# Designing a minibinder for a PIN domain-containing protein

The target is a PIN domain-containing protein from the Microgenomates group, or possibly one domain of it: MQKFLVDTNVWIDFLNKRENAIDLINKLTQTGEVFSSILTIIELRAGWTDEKSRHFLPIFYAQTKIIDISIEIAELAGRFLQVYKTKGISLSTVDTIIGSTAIMENCQLVTGNKKDFPMPEIKLYEIEE

The starting design is a 63-residue minibinder: MSSKIKKIIKELIEKLKSILKSGNDKEFEEFTRTIVEARKKKSSESNEFFKEFAKEMMKEVFN

Computed backbone of the complex, before any changes:
Amino acid sequence: MQKFLVDTNVWIDFLNKRENAIDLINKLTQTGEVFSSILTIIELRAGWTDEKSRHFLPIFYAQTKIIDISIEIAELAGRFLQVYKTKGISLSTVDTIIGSTAIMENCQLVTGNKKDFPMPEIKLYEIEE
Amino acid sequence: MSSKIKKIIKELIEKLKSILKSGNDKEFEEFTRTIVEARKKKSSESNEFFKEFAKEMMKEVFN
């Protein structure tokens, strides 16, 4: 059974009823298991008023399973930040944790921003535009 | 999908609508935590239930 870790930007489009995001999430749900990082909750909530969050959160929680940040995920993310810093590349901490979650949980990462995930260890799901 | 499951989903949606109208934060938190915990269960029956539940919420709660 395939496992998909869906990035926050895809959820934003889905919850805003963008047709391509709805089609994508439906396809992933039919094909395998849909997961989200616990950090996606933070990112979504930060963009919403209390009223909006009360409407969106129940839908979001029904659509996806949530993955916590384990010690192993945190250590891998820290290693990526250090290694890429020595190469002159400043990775986003949030993106690096999401990418490390995909690796440790054996998920394909589903994101509209592939440039944010330069690590070759990450399995990127191919989204066609 | 069985008529019993459809009835359960309708009851949950009506409960959510009631919580949203009242603005009761504790009931809302309990409702959402129940979803999160139930979603951890790995079964095909659970996946089908939550797929339909999310679809109906999209339709009924914010059309």
């Amino acid at each position: 059974m395939q496992k998909f870790l869906v990035d926050t930007n895809v959820w934003i489009d889905f919850l805003n009823k963008r047709e391509n995001a709805i089609d994508l999430i439906n396809k992933l749900t039919q094909t395998g298991e849909v997961f989200s990082s616990i950090l996606t909750i933070i990112e979504l909530r930060a963009g919403w008023t209390d009223e909006k969050s009360r409407h969106f959160l129940p839908i979001f929680y029904a659509q996806t399973k949530i993955i916590d940040i384990s010690i192993e995920i945190a250590e891998l993310a820290g290693r990526f930040l250090q290694v890429y810093k020595t190469k002159g590349i400043s990775l986003s901490t949030v993106d690096t944790i999401i990418g490390s979650t995909a690796i440790m949980e054996n998920c394909q990462l589903v994101t509209g921003n592939k440039k944010d995930f330069p690590m070759p260890e990450i399995k990127l799901y191919e989204i066609e535009e | 999908m069985s008529s019993k499951i459809k009835k359960i989903i309708k009851e949950l949606i009506e409960k959510l609508k009631s919580i949203l109208k009242s603005g009761n934060d504790k009931e809302f938190e309990e409702f959402t935590r129940t979803i999160v915990e139930a979603r951890k269960k790995k079964s095909s029956e659970s996946n089908e239930f939550f797929k339909e539940f999310a679809k109906e919420m999209m339709k009924e709660v914010f059309n």

The site centers on a target helix carrying Arg54, Pro58, Ile59, Tyr61 and Ala62, with the loop residues Lys17 and Lys65 nearby. Three binder helices meet this surface, mostly through nonpolar side chains. All structures and binding outcomes here are computed predictions, not measurements.

A script chooses each substitution and applies it to the incumbent, the best design so far. A substitution carries forward only if its candidate becomes the new incumbent.

1. In the phenylalanine 28 to methionine candidate, the predicted interaction with the target is weakened. Both side chains reach from the binder's second helix to the target's Arg54 and Pro58, but with methionine the binder's Ile35 and Phe50 lose contact with the target's Ala62. A flexible chain may support the surrounding interface less well than a rigid ring.

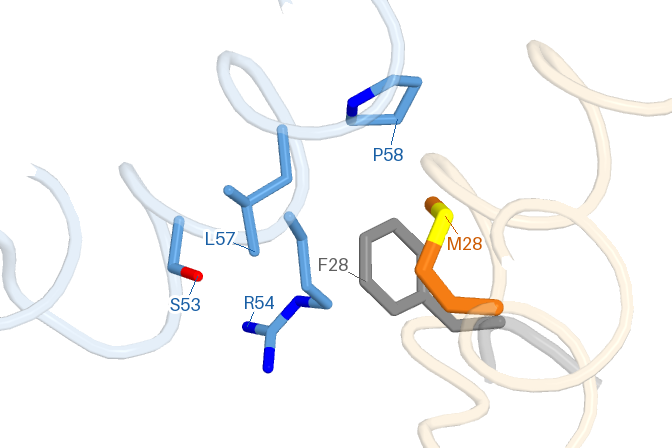
Phenylalanine 28 to methionine, with the old side chain in gray, the new one in orange, and target residues Ser53, Arg54, Leu57 and Pro58 in blue. Each close-up shows one of several predicted models, with close polar atoms joined by dashes; a bond that most other predictions lack is treated as absent in the text.

2. Changing arginine 39 to phenylalanine is predicted to weaken binding greatly. The arginine, on the second helix, hydrogen bonds to the backbone of the target's Ala62 and rests against its Lys65. The candidate cannot be placed on the target with confidence. A phenylalanine side chain cannot donate that hydrogen bond, which is one plausible cause.

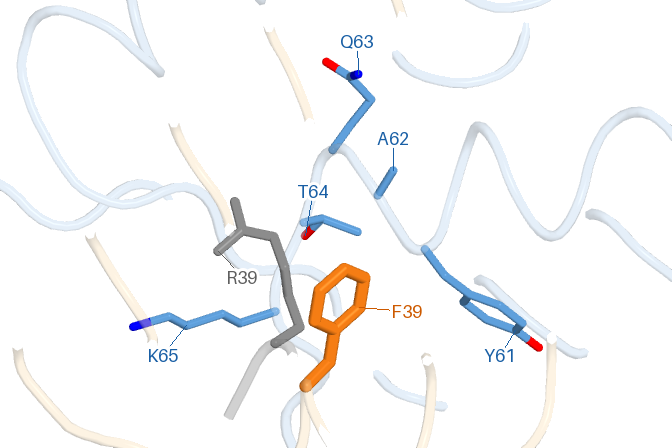
Arginine 39 to phenylalanine, beside target residues Tyr61 through Lys65.

3. For lysine 41 to glutamine, predicted binding stays put, and so does the incumbent. This binder loop position only grazes the target's Lys65 with either side chain, so its charge appears to matter little.

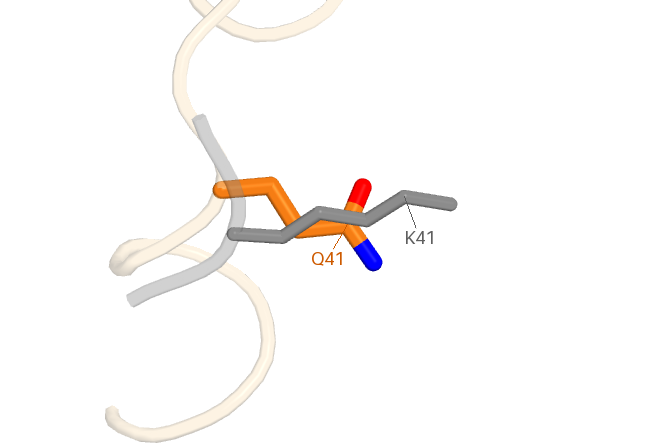
Lysine 41 to glutamine, with no target residue close enough to draw.

4. The isoleucine 35 to valine candidate shows reduced binding in the prediction. From the second helix, isoleucine covers the target's Pro58, Tyr61 and Ala62. Valine, one carbon smaller, no longer reaches the proline, and the binder's Thr32 loses touch with it too. Poorer coverage of that nonpolar ring probably explains the decline.

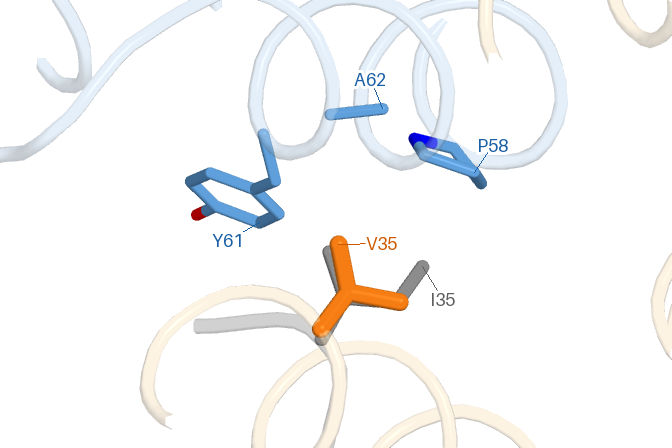
Isoleucine 35 to valine, with the target's Pro58, Tyr61 and Ala62.

5. After changing phenylalanine 62 to tryptophan, the binder is expected to bind about as strongly as before. In the binder's terminal loop, phenylalanine touches the target's Lys17, Phe56 and Ile59, and its backbone hydrogen bonds to Lys17. Tryptophan gives up that bond and Phe56 but reaches the target's Phe14, Leu15 and Ile22, while the second helix loses some packing on the target's Pro58. The gains and losses seem to cancel, and the incumbent stands.

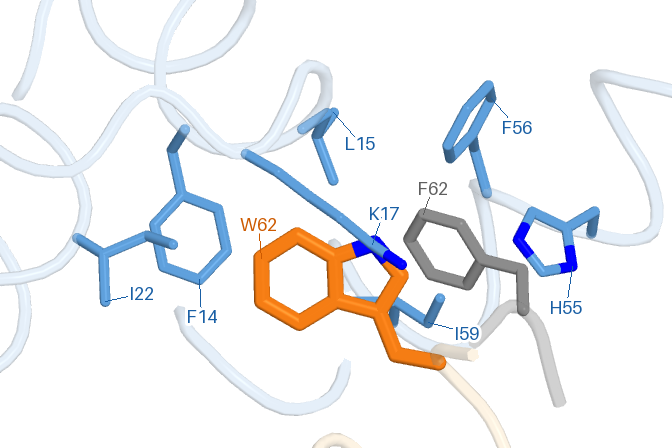
Phenylalanine 62 to tryptophan, among target residues including Phe14, Leu15, Lys17, Ile22, Phe56 and Ile59.

6. In the threonine 32 to serine candidate, the modelled interaction is weakened. Threonine, on the second helix, lies against the target's Pro58 and Tyr61, whereas serine reaches only the tyrosine. Both have a hydroxyl, so the useful part is probably threonine's methyl group.

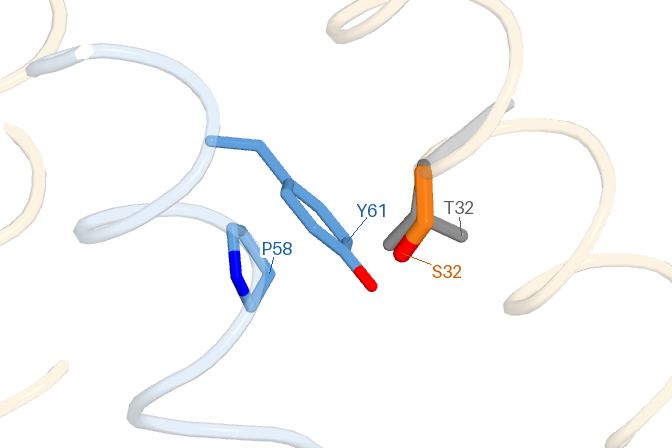
Threonine 32 to serine, next to the target's Pro58 and Tyr61.

7. The computation predicts that leucine 16 to methionine weakens binding. Either residue reaches the target's Pro58 from the first helix, and the binder's Phe53 even gains contact with the target's Ala62. The contacts do not explain this loss.

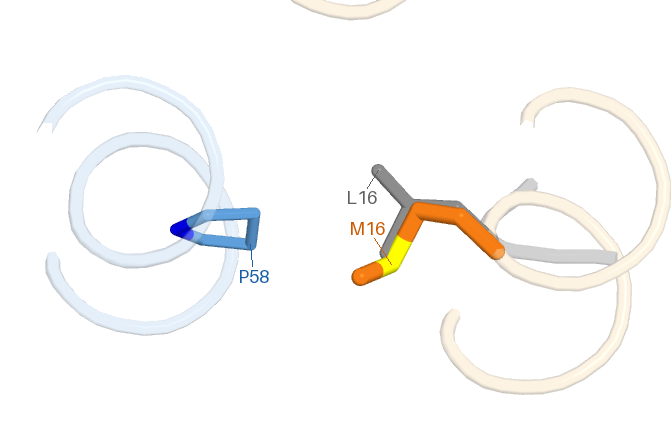
Leucine 16 to methionine, beside the target's Pro58.

8. With phenylalanine 50 to methionine, predicted binding goes down. This third-helix position meets the target's Ala62 before and after, so the contacts offer no clear reason. The aromatic ring may simply fill the space more firmly.

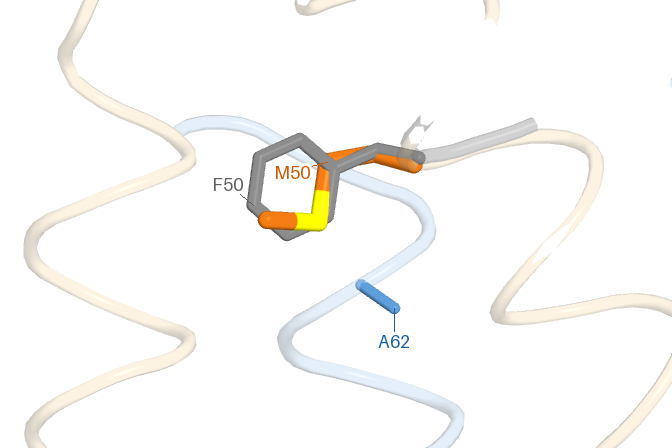
Phenylalanine 50 to methionine, beside the target's Ala62.

9. The leucine 20 to arginine candidate shows reduced computed binding. Leucine, on the first helix, leans on the target's Arg54, while the new arginine hydrogen bonds to the target backbone at Arg54 and His55. Meanwhile, the binder's Thr32 and Ile35 come away from the target's Pro58, and Ile35 also leaves its Ala62. The new polar bonds apparently do not repay the lost packing.

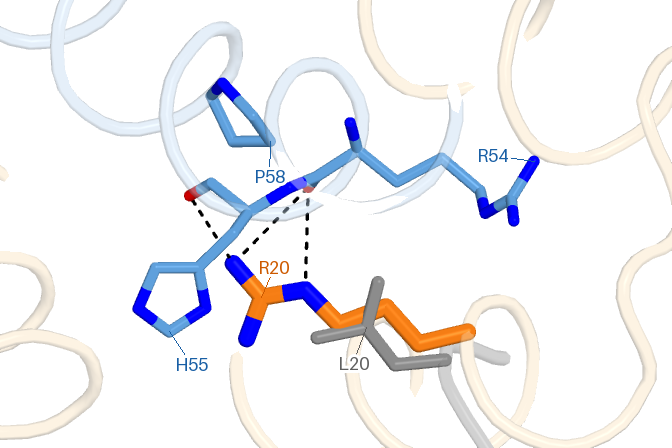
Leucine 20 to arginine, with the target's Arg54, His55 and Pro58.

10. Following the substitution of arginine 39 to serine, the binder is predicted to bind far more weakly. Serine only brushes the target's Thr64 and Lys65, the hydrogen bond to its Ala62 disappears, and packing on its Pro58 thins. Since a large ring and a small polar group both fare badly here, the position seems to need arginine's combination of reach and hydrogen bonding.

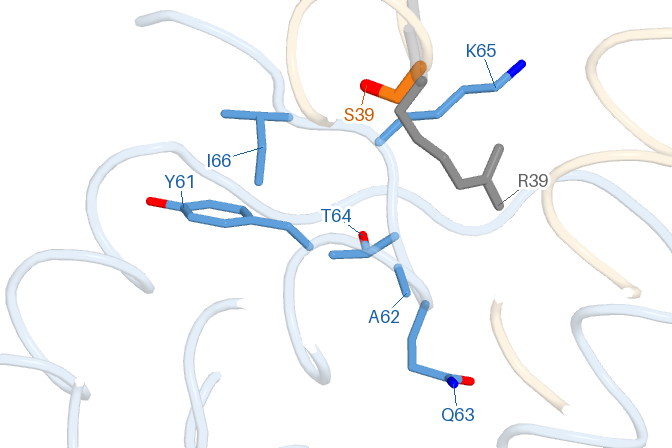
Arginine 39 to serine, alongside target residues Tyr61 through Ile66.

11. In the threonine 32 to tyrosine candidate, the predicted interaction is greatly weakened. Threonine fits against the target's Pro58 and Tyr61, but tyrosine yields no reliable bound arrangement to inspect. Taken with the serine result, this suggests a snug space that serine underfills and tyrosine overcrowds.

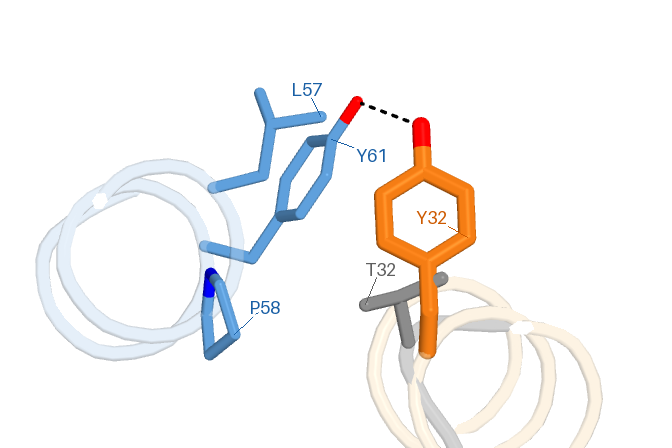
Threonine 32 to tyrosine, near the target's Leu57, Pro58 and Tyr61.

12. Changing lysine 51 to glutamine is predicted to strengthen binding, and this candidate becomes the incumbent. The lysine, on the third helix, hardly reaches the target's Thr29 and Gln30. Glutamine settles against Thr29 and hydrogen bonds to the target's Asn26. A neutral amide, able to donate and accept hydrogen bonds, plausibly suits this uncharged polar patch better.

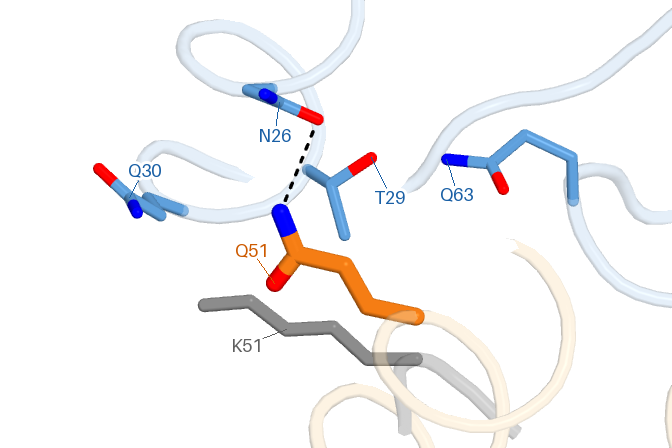
Lysine 51 to glutamine, with the target's Asn26, Thr29, Gln30 and Gln63.

13. For isoleucine 35 to lysine, predicted binding goes down sharply. Isoleucine sits on the target's Pro58, Tyr61 and Ala62, while the lysine candidate's placement is too uncertain to read. Burying a charge against such a nonpolar patch is likely to be costly.

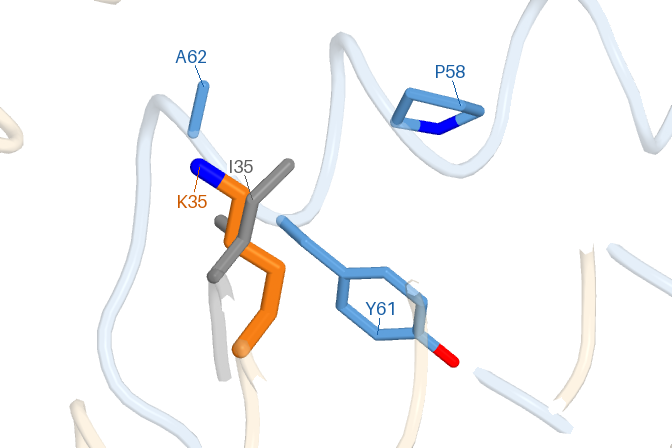
Isoleucine 35 to lysine, with the target's Pro58, Tyr61 and Ala62.

14. The asparagine 47 to lysine candidate shows essentially unchanged predicted binding and is not kept. Asparagine, on the third helix, skims the target's Thr29 and Gly32, whereas lysine hydrogen bonds to the backbone of both and lies along Thr29. Elsewhere, the binder's Arg39 trades packing on the target's Lys65 for a bond to its Gln63 backbone. Such hydrogen bonds may gain little over the ones they replace with water.

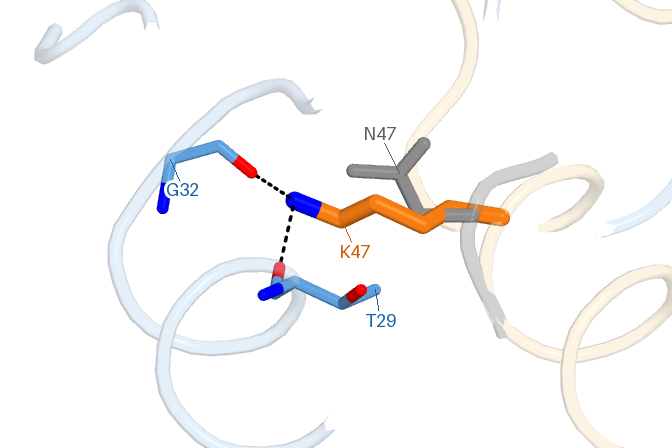
Asparagine 47 to lysine, beside the target's Thr29 and Gly32.

15. After changing phenylalanine 62 to valine, the binder is expected to bind more strongly, so Val62 joins Gln51 in the incumbent. Before this substitution, the ring touches the target's Lys17, His55, Phe56 and Ile59, of which valine keeps only Phe56. Contacts alone do not account for the gain, although the earlier tie with tryptophan also suggests that bulk brings no advantage here.

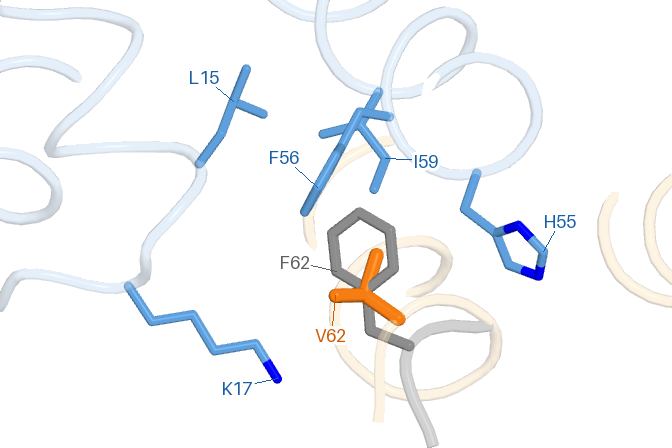
Phenylalanine 62 to valine, among the target's Leu15, Lys17, His55, Phe56 and Ile59.

16. In the alanine 54 to glycine candidate, the modelled interaction is roughly preserved, and the incumbent stays. Alanine's methyl group extends from the third helix to the target's Gln63, while glycine makes only glancing contact with its Ile59, Ala62 and Gln63. That methyl seems to contribute little.

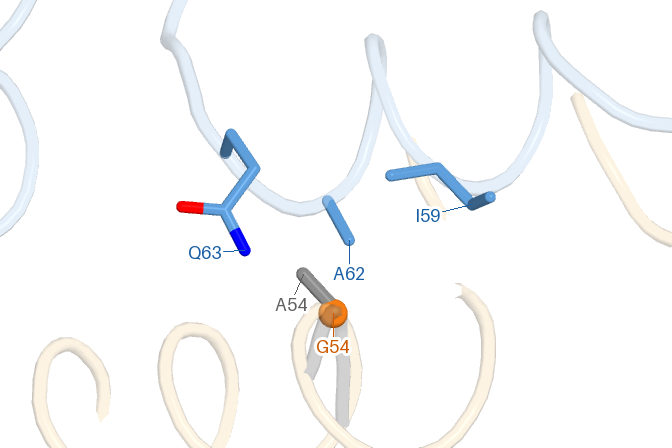
Alanine 54 to glycine, near the target's Ile59, Ala62 and Gln63.

17. Asparagine 47 to lysine, now on the incumbent carrying Val62, is predicted to leave binding about the same and is again set aside. Here asparagine already touches the target's Thr29 and bonds to its Gly32 backbone. Lysine adds a bond to the Thr29 backbone and a salt bridge to the target's Glu33. Losses elsewhere may offset these, including the links from the binder's Gln51 and Asp25 to the target's Asn26 and Arg54, respectively.

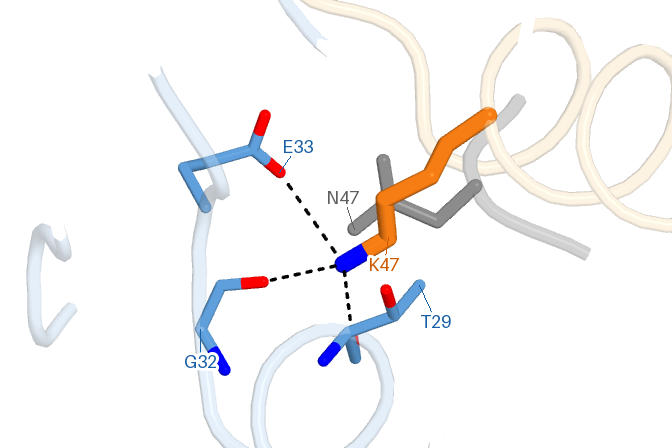
Asparagine 47 to lysine, with the target's Thr29, Gly32 and Glu33.

18. With serine 44 to asparagine, predicted binding holds steady, and serine remains. Both residues, early in the third helix, scarcely meet the target's Met1, so there is probably little to gain or lose.

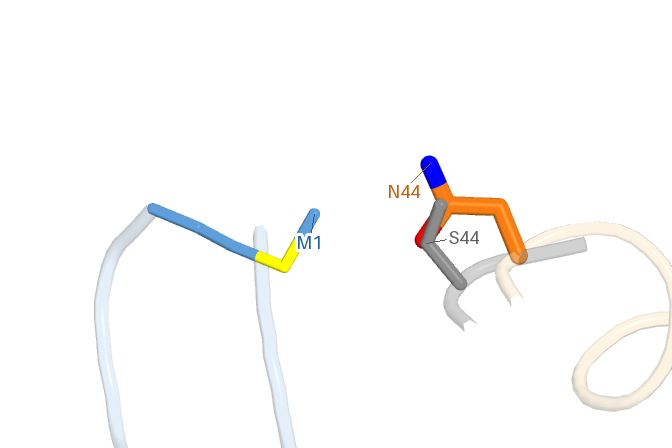
Serine 44 to asparagine, near the target's Met1.

19. The phenylalanine 28 to tryptophan candidate shows improved predicted binding and becomes the incumbent. Tryptophan keeps the contacts with the target's Arg54 and Pro58, extends to its Leu57, and hydrogen bonds to the Arg54 backbone. The binder's Val62 also picks up the target's Ile59. The indole offers a broader rigid surface and an NH donor, which may explain why it helps where methionine hurts.

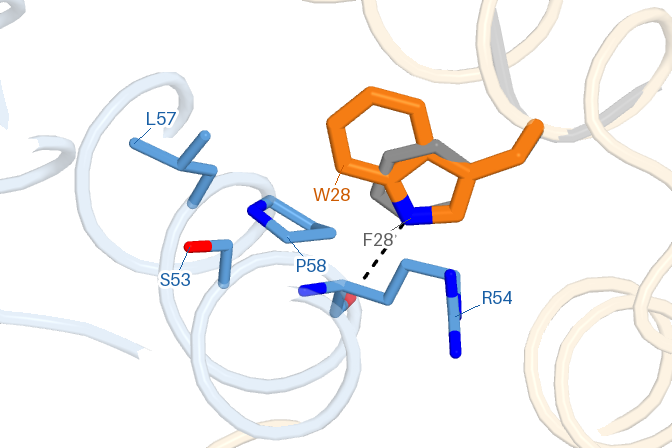
Phenylalanine 28 to tryptophan, with the target's Ser53, Arg54, Leu57 and Pro58.

The best design combines lysine 51 to glutamine, phenylalanine 62 to valine and phenylalanine 28 to tryptophan. Its predicted binding is far better than that of the start, and its interface is modelled with confidence.

Its sequence is: MSSKIKKIIKELIEKLKSILKSGNDKEWEEFTRTIVEARKKKSSESNEFFQEFAKEMMKEVVN

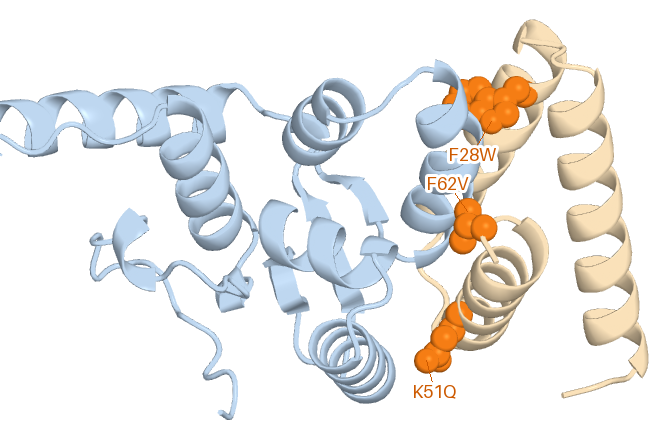
The whole final complex, with the target in pale blue, the binder in pale orange, and side chains that differ from the start as orange spheres.

Against this target, the predictions favor close, mostly nonpolar packing around its Pro58, Tyr61 and Ala62. The binder's second helix supplies much of this, with a broad aromatic that can donate a hydrogen bond at position 28, a compact branched threonine at 32 and isoleucine at 35. Arginine at 39 adds a long reach to the target's backbone. On the other binder helices, Leu16 and Phe50 are preferred to methionine, and Leu20 to arginine.

Farther out on the binder, they favor a neutral amide at 51 and a small nonpolar side chain at 62. In the final model, Gln51 still rests on the target's Thr29 but no longer bonds to its Asn26, so that bond may not be the source of the benefit. Binder positions 41, 44, 47 and 54 tolerate the substitutions tried.

The predictions argue most strongly against a charge at binder position 35, a bulky ring at 32, or giving up arginine at 39. They also disfavor trimming the side chains that cover the target's Pro58, or trading that packing for extra polar contacts.